# Reading a minibinder's interface with BolA-like protein 1

The starting design is a helical minibinder of 91 residues, set against BolA-like protein 1 from Clupeocephala, possibly a single domain of it. All structures and binding outcomes here come from computational prediction, not measurement.

Target: MLCCVRPVSSGLAFIRPLTSFRRHMEVDSRRPVEDAIRIKLTQALKPERLEVHNESHMHAVPPGSESHFRVLVVSSQFEGLPLIKCHRLVNEALKEELSSCVHALAIQAGRE

Starting design: QPSFEEIEKERIALSIAKEALEVLEEEGDEEKAERLIDRLMEMVKEDDFVYHYSFGKIFRVWEKAEELGDKELAKKAYELMEMIDEKEKSQ

Predicted starting complex, target first:
Amino acid sequence: MLCCVRPVSSGLAFIRPLTSFRRHMEVDSRRPVEDAIRIKLTQALKPERLEVHNESHMHAVPPGSESHFRVLVVSSQFEGLPLIKCHRLVNEALKEELSSCVHALAIQAGRE
Amino acid sequence: QPSFEEIEKERIALSIAKEALEVLEEEGDEEKAERLIDRLMEMVKEDDFVYHYSFGKIFRVWEKAEELGDKELAKKAYELMEMIDEKEKSQ
């Protein structure tokens, strides 16, 4: 087994493991907002299915923008919840992004 | 891919929803927020377009209306969210 290759900074060299080792989920990637959304929804909702789509390119925004997202979240945590409460859970998980960089978020939340 | 017309409709609706939230949170102007929600309800009734992006701002208007005890605004925001959700399900 390879030694630890978990960089604490983006500049660390790494030794490639025999199996794919792409487990660092850093927010300093080329898609920092998308990565943050994915991490926060995964941690908060433990989804069986998660899709995060940056739809910013469909709007009049600079290239590379991360302002418009659509998310699909399937989680057992939504069982028995009315629609409003499902949206509350997602909004609470992403409150930081929604208050700063995410201008528009479309949410599809369900059990299947 | 959405057409230019569809993107423009969502941009307009999002601007209205954002203004409704802002006047409610920053000015406490419940009457103006209600009029803006009424405008959104008319837009949703007039076509089959699903206003996905506006939903989140409308949800926050609903939350604030509940906190303020404004039953009429909360009822309208909730109904608007249900209307949008029903259109999405029919897609």

The binder's third helix supplies most of the interface. Its Tyr53 lies on the target's strands, its Phe55 and Phe59 meet a target helix, and its Glu63 forms a salt bridge with target Arg88. The binder's fourth helix covers target Leu83 and Ile84. Each step is compared with the parent, the best design so far.

## Tyrosine 53 to phenylalanine

Q: Binder Tyr53 hydrogen-bonds to target Glu55 and rests against His59, His68, Ala104, Leu105 and Ala106. What happens without its hydroxyl?

A: Predicted affinity falls, and no reliable pose emerges. The bond to Glu55 probably helps anchor the ring.

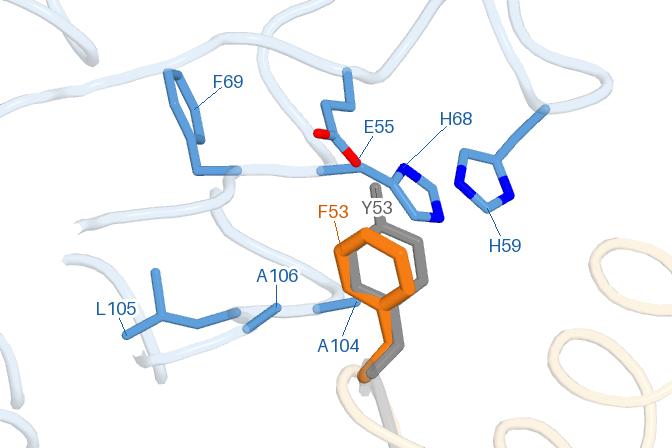
Tyrosine 53 to phenylalanine, with the old side chain gray, the new one orange and target residues, including Glu55, blue. Each close-up shows one of several predicted models, with close polar atoms joined by dashes; the description keeps to bonds found in a majority of the models.

## Aspartate 48 to serine, aspartate 70 to asparagine

Q: Neither binder loop residue steadily touches the target. Does removing their charges matter?

A: Predicted affinity holds level, and the parent stays. Binder Tyr53 gains a hydrogen bond to target His59, while binder Phe59 loses target His87.

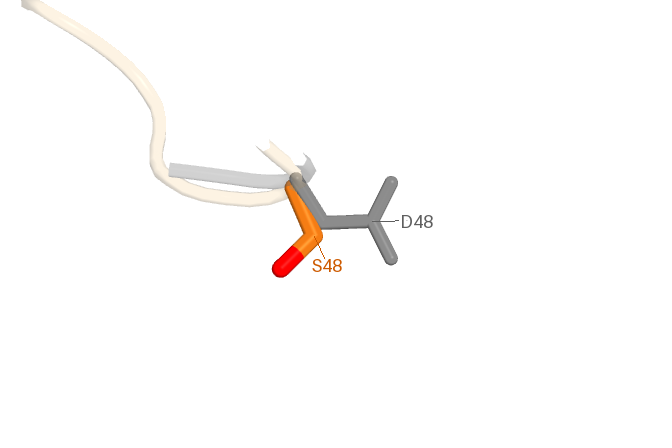
Aspartate 48 to serine, with no target residue near enough to draw.

## Leucine 14 to tyrosine

Q: Leu14, in the binder's first helix, leans on target His103. How does an aromatic ring fare here?

A: It brings a predicted loss and an uncertain placement. Tyrosine may be too bulky beside this target loop.

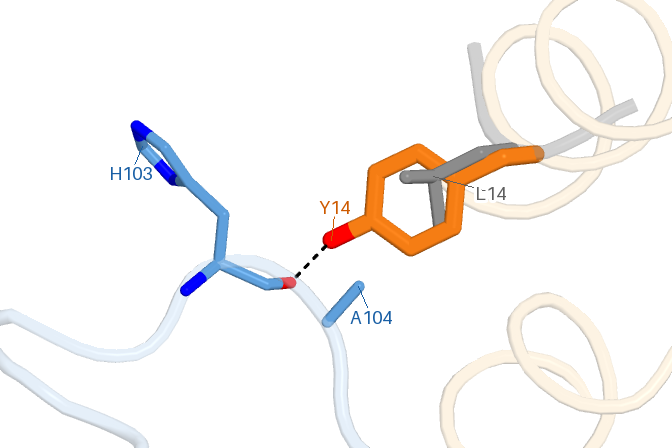
Leucine 14 to tyrosine beside target His103 and Ala104.

## Methionine 81 to alanine

Q: Met81, in the binder's fourth helix, covers target Ile84. What does trimming it do?

A: The design is expected to be a weaker binder and has no dependable pose. Alanine probably leaves hydrophobic surface uncovered.

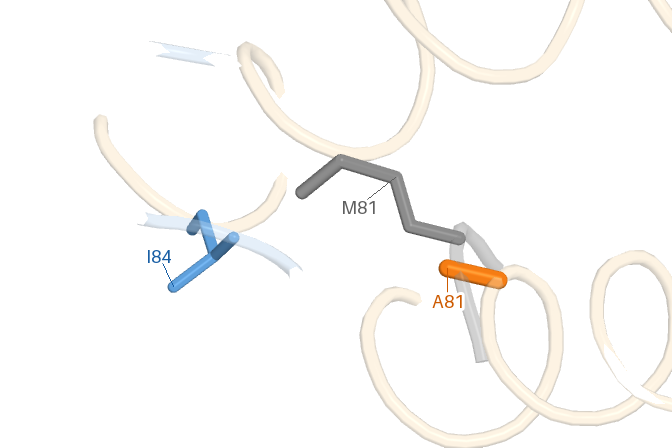
Methionine 81 to alanine beside target Ile84.

## Glutamine 1 to tryptophan, phenylalanine 59 to tryptophan

Q: Binder Gln1 grazes target Met58, while Phe59 nestles among target Ile84, His87, Arg88 and Asn91. What do two tryptophans do?

A: Predicted affinity decreases, leaving the placement unclear. Crowding at position 59 is plausible, but neither swap is tested alone.

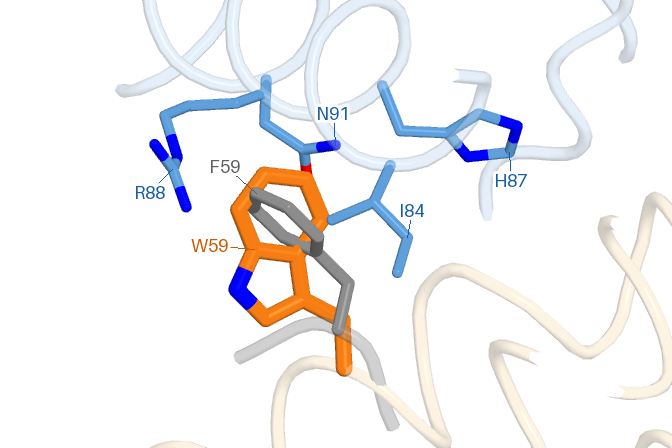
Phenylalanine 59 to tryptophan among target Ile84, His87, Arg88 and Asn91.

## Glycine 56 to asparagine

Q: Gly56, in the binder's third helix, makes no lasting target contact. What follows from adding a polar side chain?

A: Predicted affinity rises, making this the parent. Asn56 hydrogen-bonds to target Asn91, and binder Tyr53 picks up target Phe69. The amide apparently reaches a partner that glycine cannot.

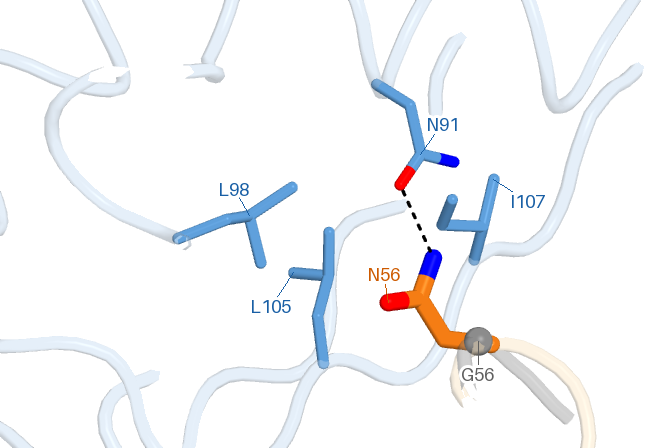
Glycine 56 to asparagine near target Asn91, Leu98 and Leu105.

## Isoleucine 7 to tryptophan, asparagine 56 to phenylalanine

Q: Ile7, in the binder's first helix, touches target Met58, and Asn56 bonds to target Asn91. How do aromatics compare?

A: They give a predicted loss. Trp7 meets target Met58 and His59, while Phe56 trades the hydrogen bond for packing against target Leu98. That trade may be the cost, though either swap could contribute.

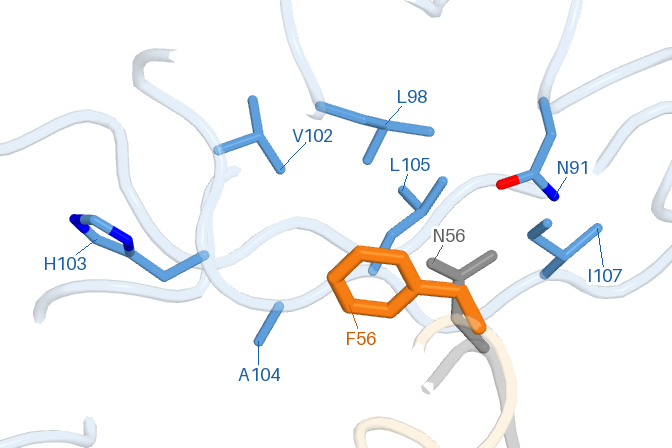
Asparagine 56 to phenylalanine near target Asn91, Leu98 and Leu105.

## Phenylalanine 59 to aspartate

Q: Binder Phe59 lies against the target helix, including positively charged Arg88. What does a negative side chain do here?

A: Predicted affinity falls. Asp59 forms a salt bridge with target Arg88 but gives up Ile84, His87 and Asn91. The charge pair seems a poor substitute for broad packing.

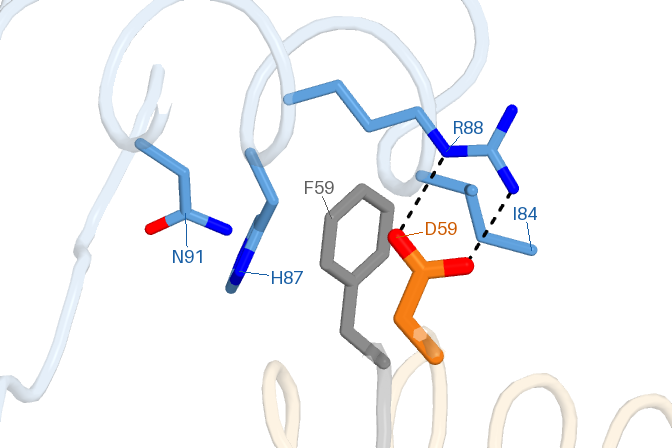
Phenylalanine 59 to aspartate among target Ile84, His87, Arg88 and Asn91.

## Arginine 11 to phenylalanine, tyrosine 53 to methionine

Q: Binder Arg11 has no steady target partner, while Tyr53 spans the target's strands and Glu55. What if both become nonpolar?

A: A weaker binder is expected, with no trustworthy pose. Losing tyrosine's ring and hydroxyl is the likelier cause, although the swaps are not separated.

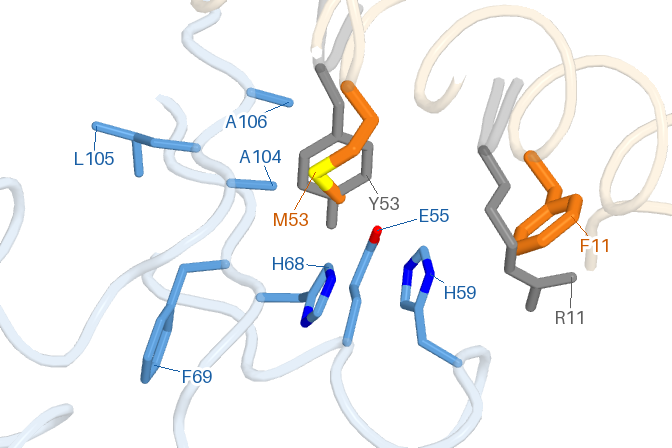
Tyrosine 53 to methionine and arginine 11 to phenylalanine, with target Glu55, His68 and Leu105.

## Phenylalanine 55 to isoleucine

Q: Binder Phe55 contacts target Leu83 and His87. How does a smaller, branched side chain fare?

A: Predicted affinity is essentially unchanged, so the parent stays. Ile55 keeps His87, and binder Met81 now touches both target residues, perhaps compensating.

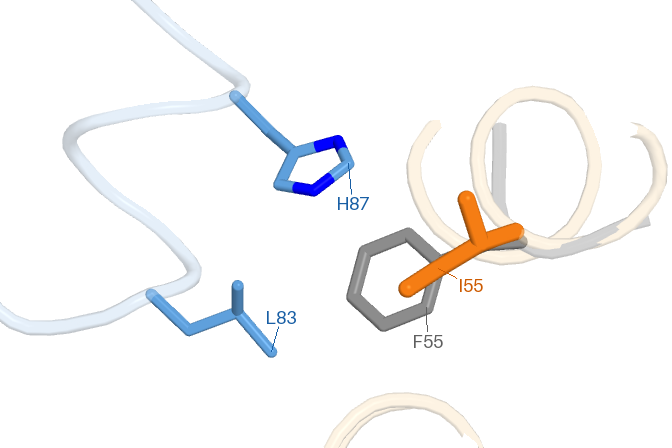
Phenylalanine 55 to isoleucine beside target Leu83 and His87.

## Phenylalanine 59 to tyrosine, methionine 81 to tryptophan

Q: Binder Phe59 and Met81 both press on target Ile84. What happens when both grow?

A: Predicted affinity decreases, and the binder cannot be placed with confidence. Either swap may overfill the space around Ile84.

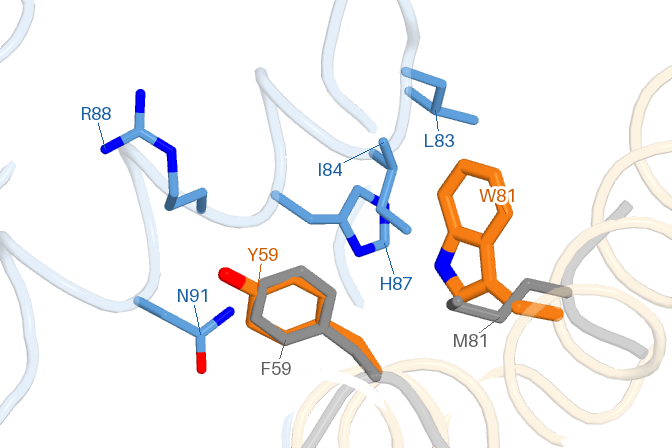
Phenylalanine 59 to tyrosine and methionine 81 to tryptophan, around target Leu83, Ile84 and His87.

## Tyrosine 53 to lysine

Q: Binder Tyr53 covers the target's strands and bonds to its acidic Glu55. What does a positive charge bring?

A: Predicted affinity falls sharply, with no settled pose. Lysine could pair with glutamate in principle, but probably cannot replace the ring's flat packing and is costly to bury.

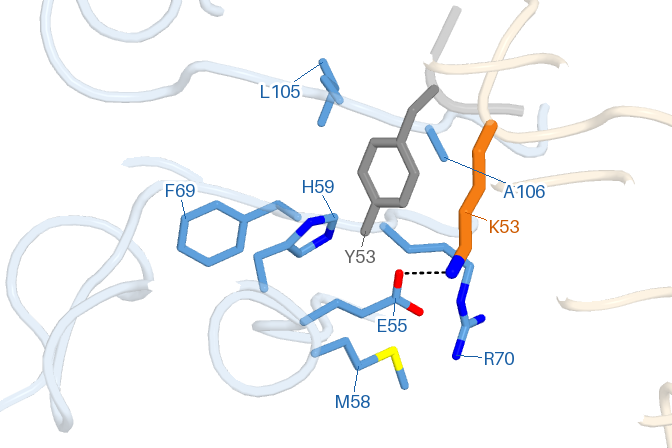
Tyrosine 53 to lysine near target Glu55, Phe69 and Arg70.

## Glutamate 88 to alanine

Q: Glu88, in the binder's fourth helix, just brushes target Gln108. Does shortening it matter?

A: Predicted affinity stays about the same, and the parent is kept. Ala88 has no steady contact, suggesting the original touch adds little.

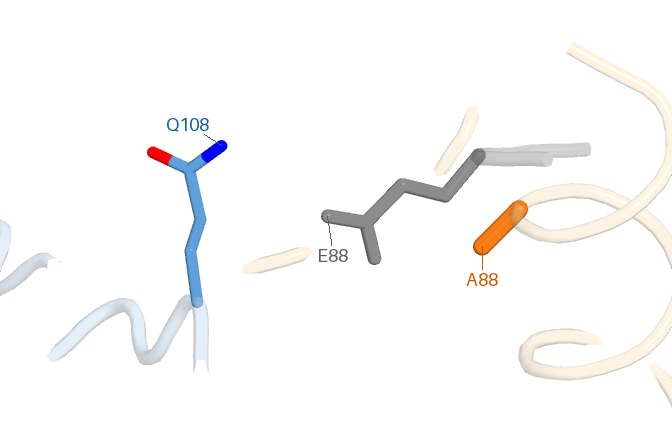
Glutamate 88 to alanine near target Gln108.

## Glutamate 22 to aspartate, aspartate 85 to histidine

Q: Glu22, in the binder's first helix, has no regular target contact, while Asp85, in the fourth, meets target Leu83. What do these swaps yield?

A: A large predicted gain follows, and both enter the parent. His85 still meets Leu83, Asp22 remains without a partner, and binder Leu14 gains contact with target His103. Histidine plausibly suits a hydrophobic neighbour better than a carboxylate does, but neither swap is isolated.

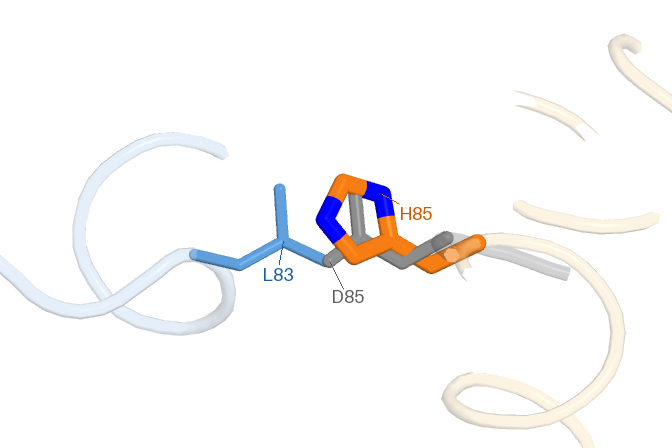
Aspartate 85 to histidine beside target Leu83.

## Histidine 52 to alanine

Q: His52, in the binder's third helix, now only skims target Leu105 and Ala106. How does a methyl group compare?

A: Predicted affinity increases, and the swap is carried forward. Ala52 packs against target Ala106, though binder Pro2 loses target Met58. A small side chain may let the helix sit more snugly on the strand.

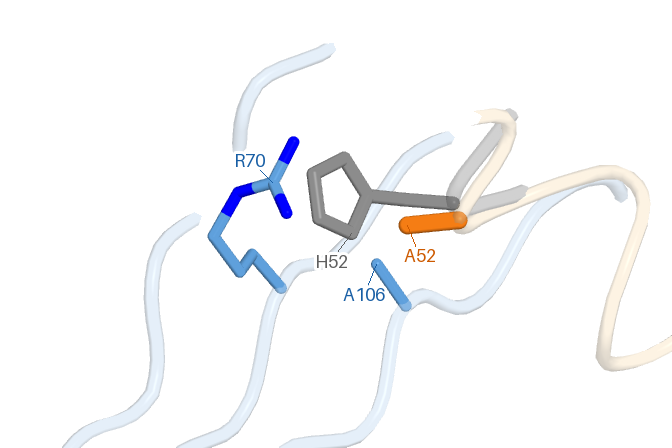
Histidine 52 to alanine near target Arg70 and Ala106.

## Glutamate 88 to leucine

Q: Binder Glu88 still grazes target Gln108. What does a larger hydrophobic residue than alanine do here?

A: The result is a predicted loss. Leu88 only brushes target Ile107 and Gln108, and binder Asn56 loses its packing against target Leu105. The leucine may stay too exposed to help.

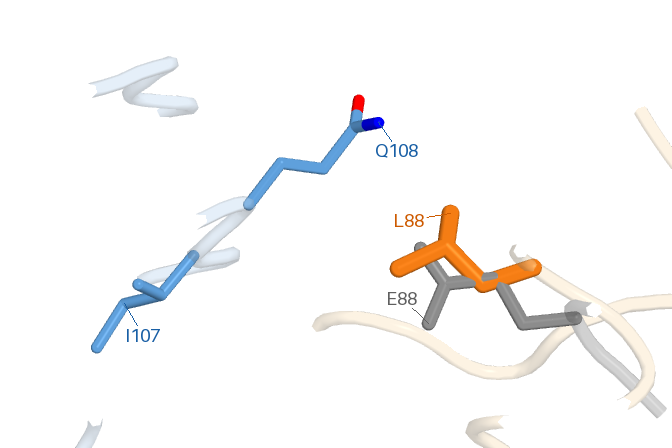
Glutamate 88 to leucine near target Ile107 and Gln108.

## Isoleucine 7 to serine, phenylalanine 55 to tyrosine

Q: Binder Ile7 lightly touches target Met58 and His59, and Phe55 sits on target Leu83 and His87. What if both positions carry hydroxyls?

A: A much weaker binder is expected. Ser7 only grazes Met58, and Tyr55 keeps His87 but loses Leu83. Isoleucine at 55 also loses Leu83 without a penalty, so an awkwardly buried hydroxyl or the serine swap may be responsible.

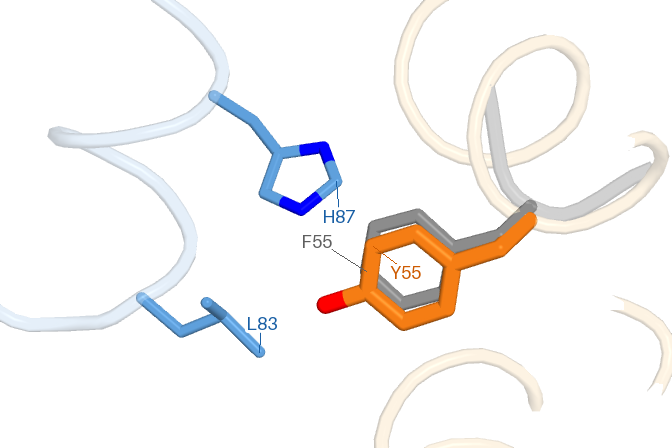
Phenylalanine 55 to tyrosine beside target Leu83 and His87.

## Glutamate 25 to arginine, lysine 57 to methionine

Q: Glu25, in the binder's first helix, lacks a stable target contact, while Lys57, in the third, hydrogen-bonds to the backbone of target His103. What comes of changing both?

A: Predicted affinity rises, and both swaps are kept. Met57 only skims His103, binder Lys18 loses that same residue, and binder Pro2 regains target Met58. These contacts do not readily explain the gain.

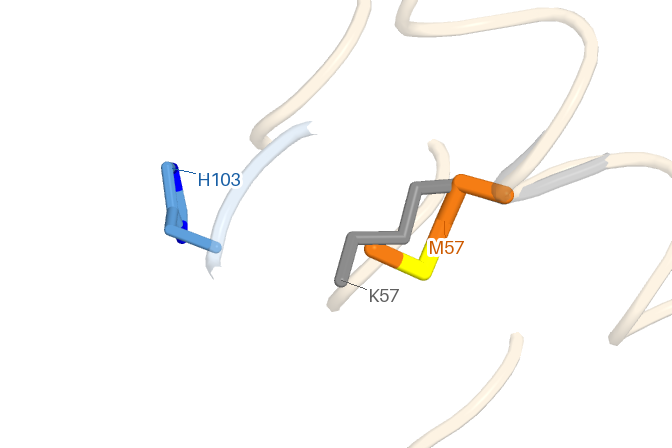
Lysine 57 to methionine beside target His103.

## What this target wants from a binder

The last parent is the best design, with predicted affinity far above the start. It carries Asp22, Arg25, Ala52, Asn56, Met57 and His85.

Final design: QPSFEEIEKERIALSIAKEALDVLREEGDEEKAERLIDRLMEMVKEDDFVYAYSFNMIFRVWEKAEELGDKELAKKAYELMEMIHEKEKSQ

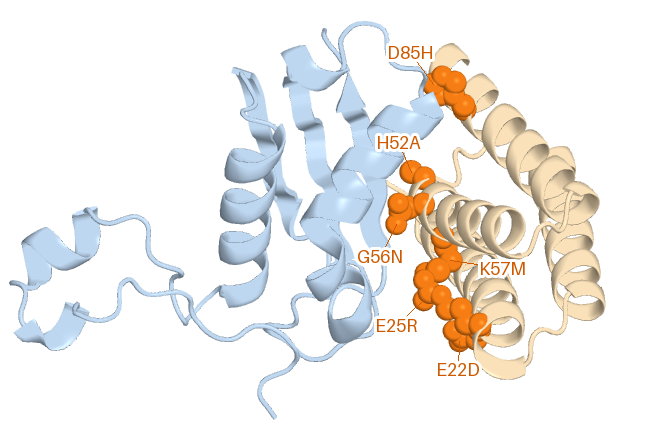
The final complex, with the target pale blue, the binder pale orange and side chains changed from the start as orange spheres.

The predictions favor an interface built on the binder's third helix: tyrosine at 53 to cover the target's strands and bond to Glu55, phenylalanine at 59 against the target helix, asparagine at 56 for target Asn91, and a small residue at 52. Position 55 accepts phenylalanine or isoleucine. Binder Glu63 retains its salt bridge with target Arg88, though no swap tests it.

Around that core, they favor binder Leu14 beside target His103 and binder Met81 over target Ile84. His85 is favored together with Asp22, and Met57 together with Arg25.

They disfavor charges in place of the rings at 53 and 59, removing the hydroxyl at 53, alanine at 81, tyrosine at 14 and leucine at 88. Larger aromatics at 55, 56, 59 and 81 also look unpromising, although that evidence comes only from paired swaps.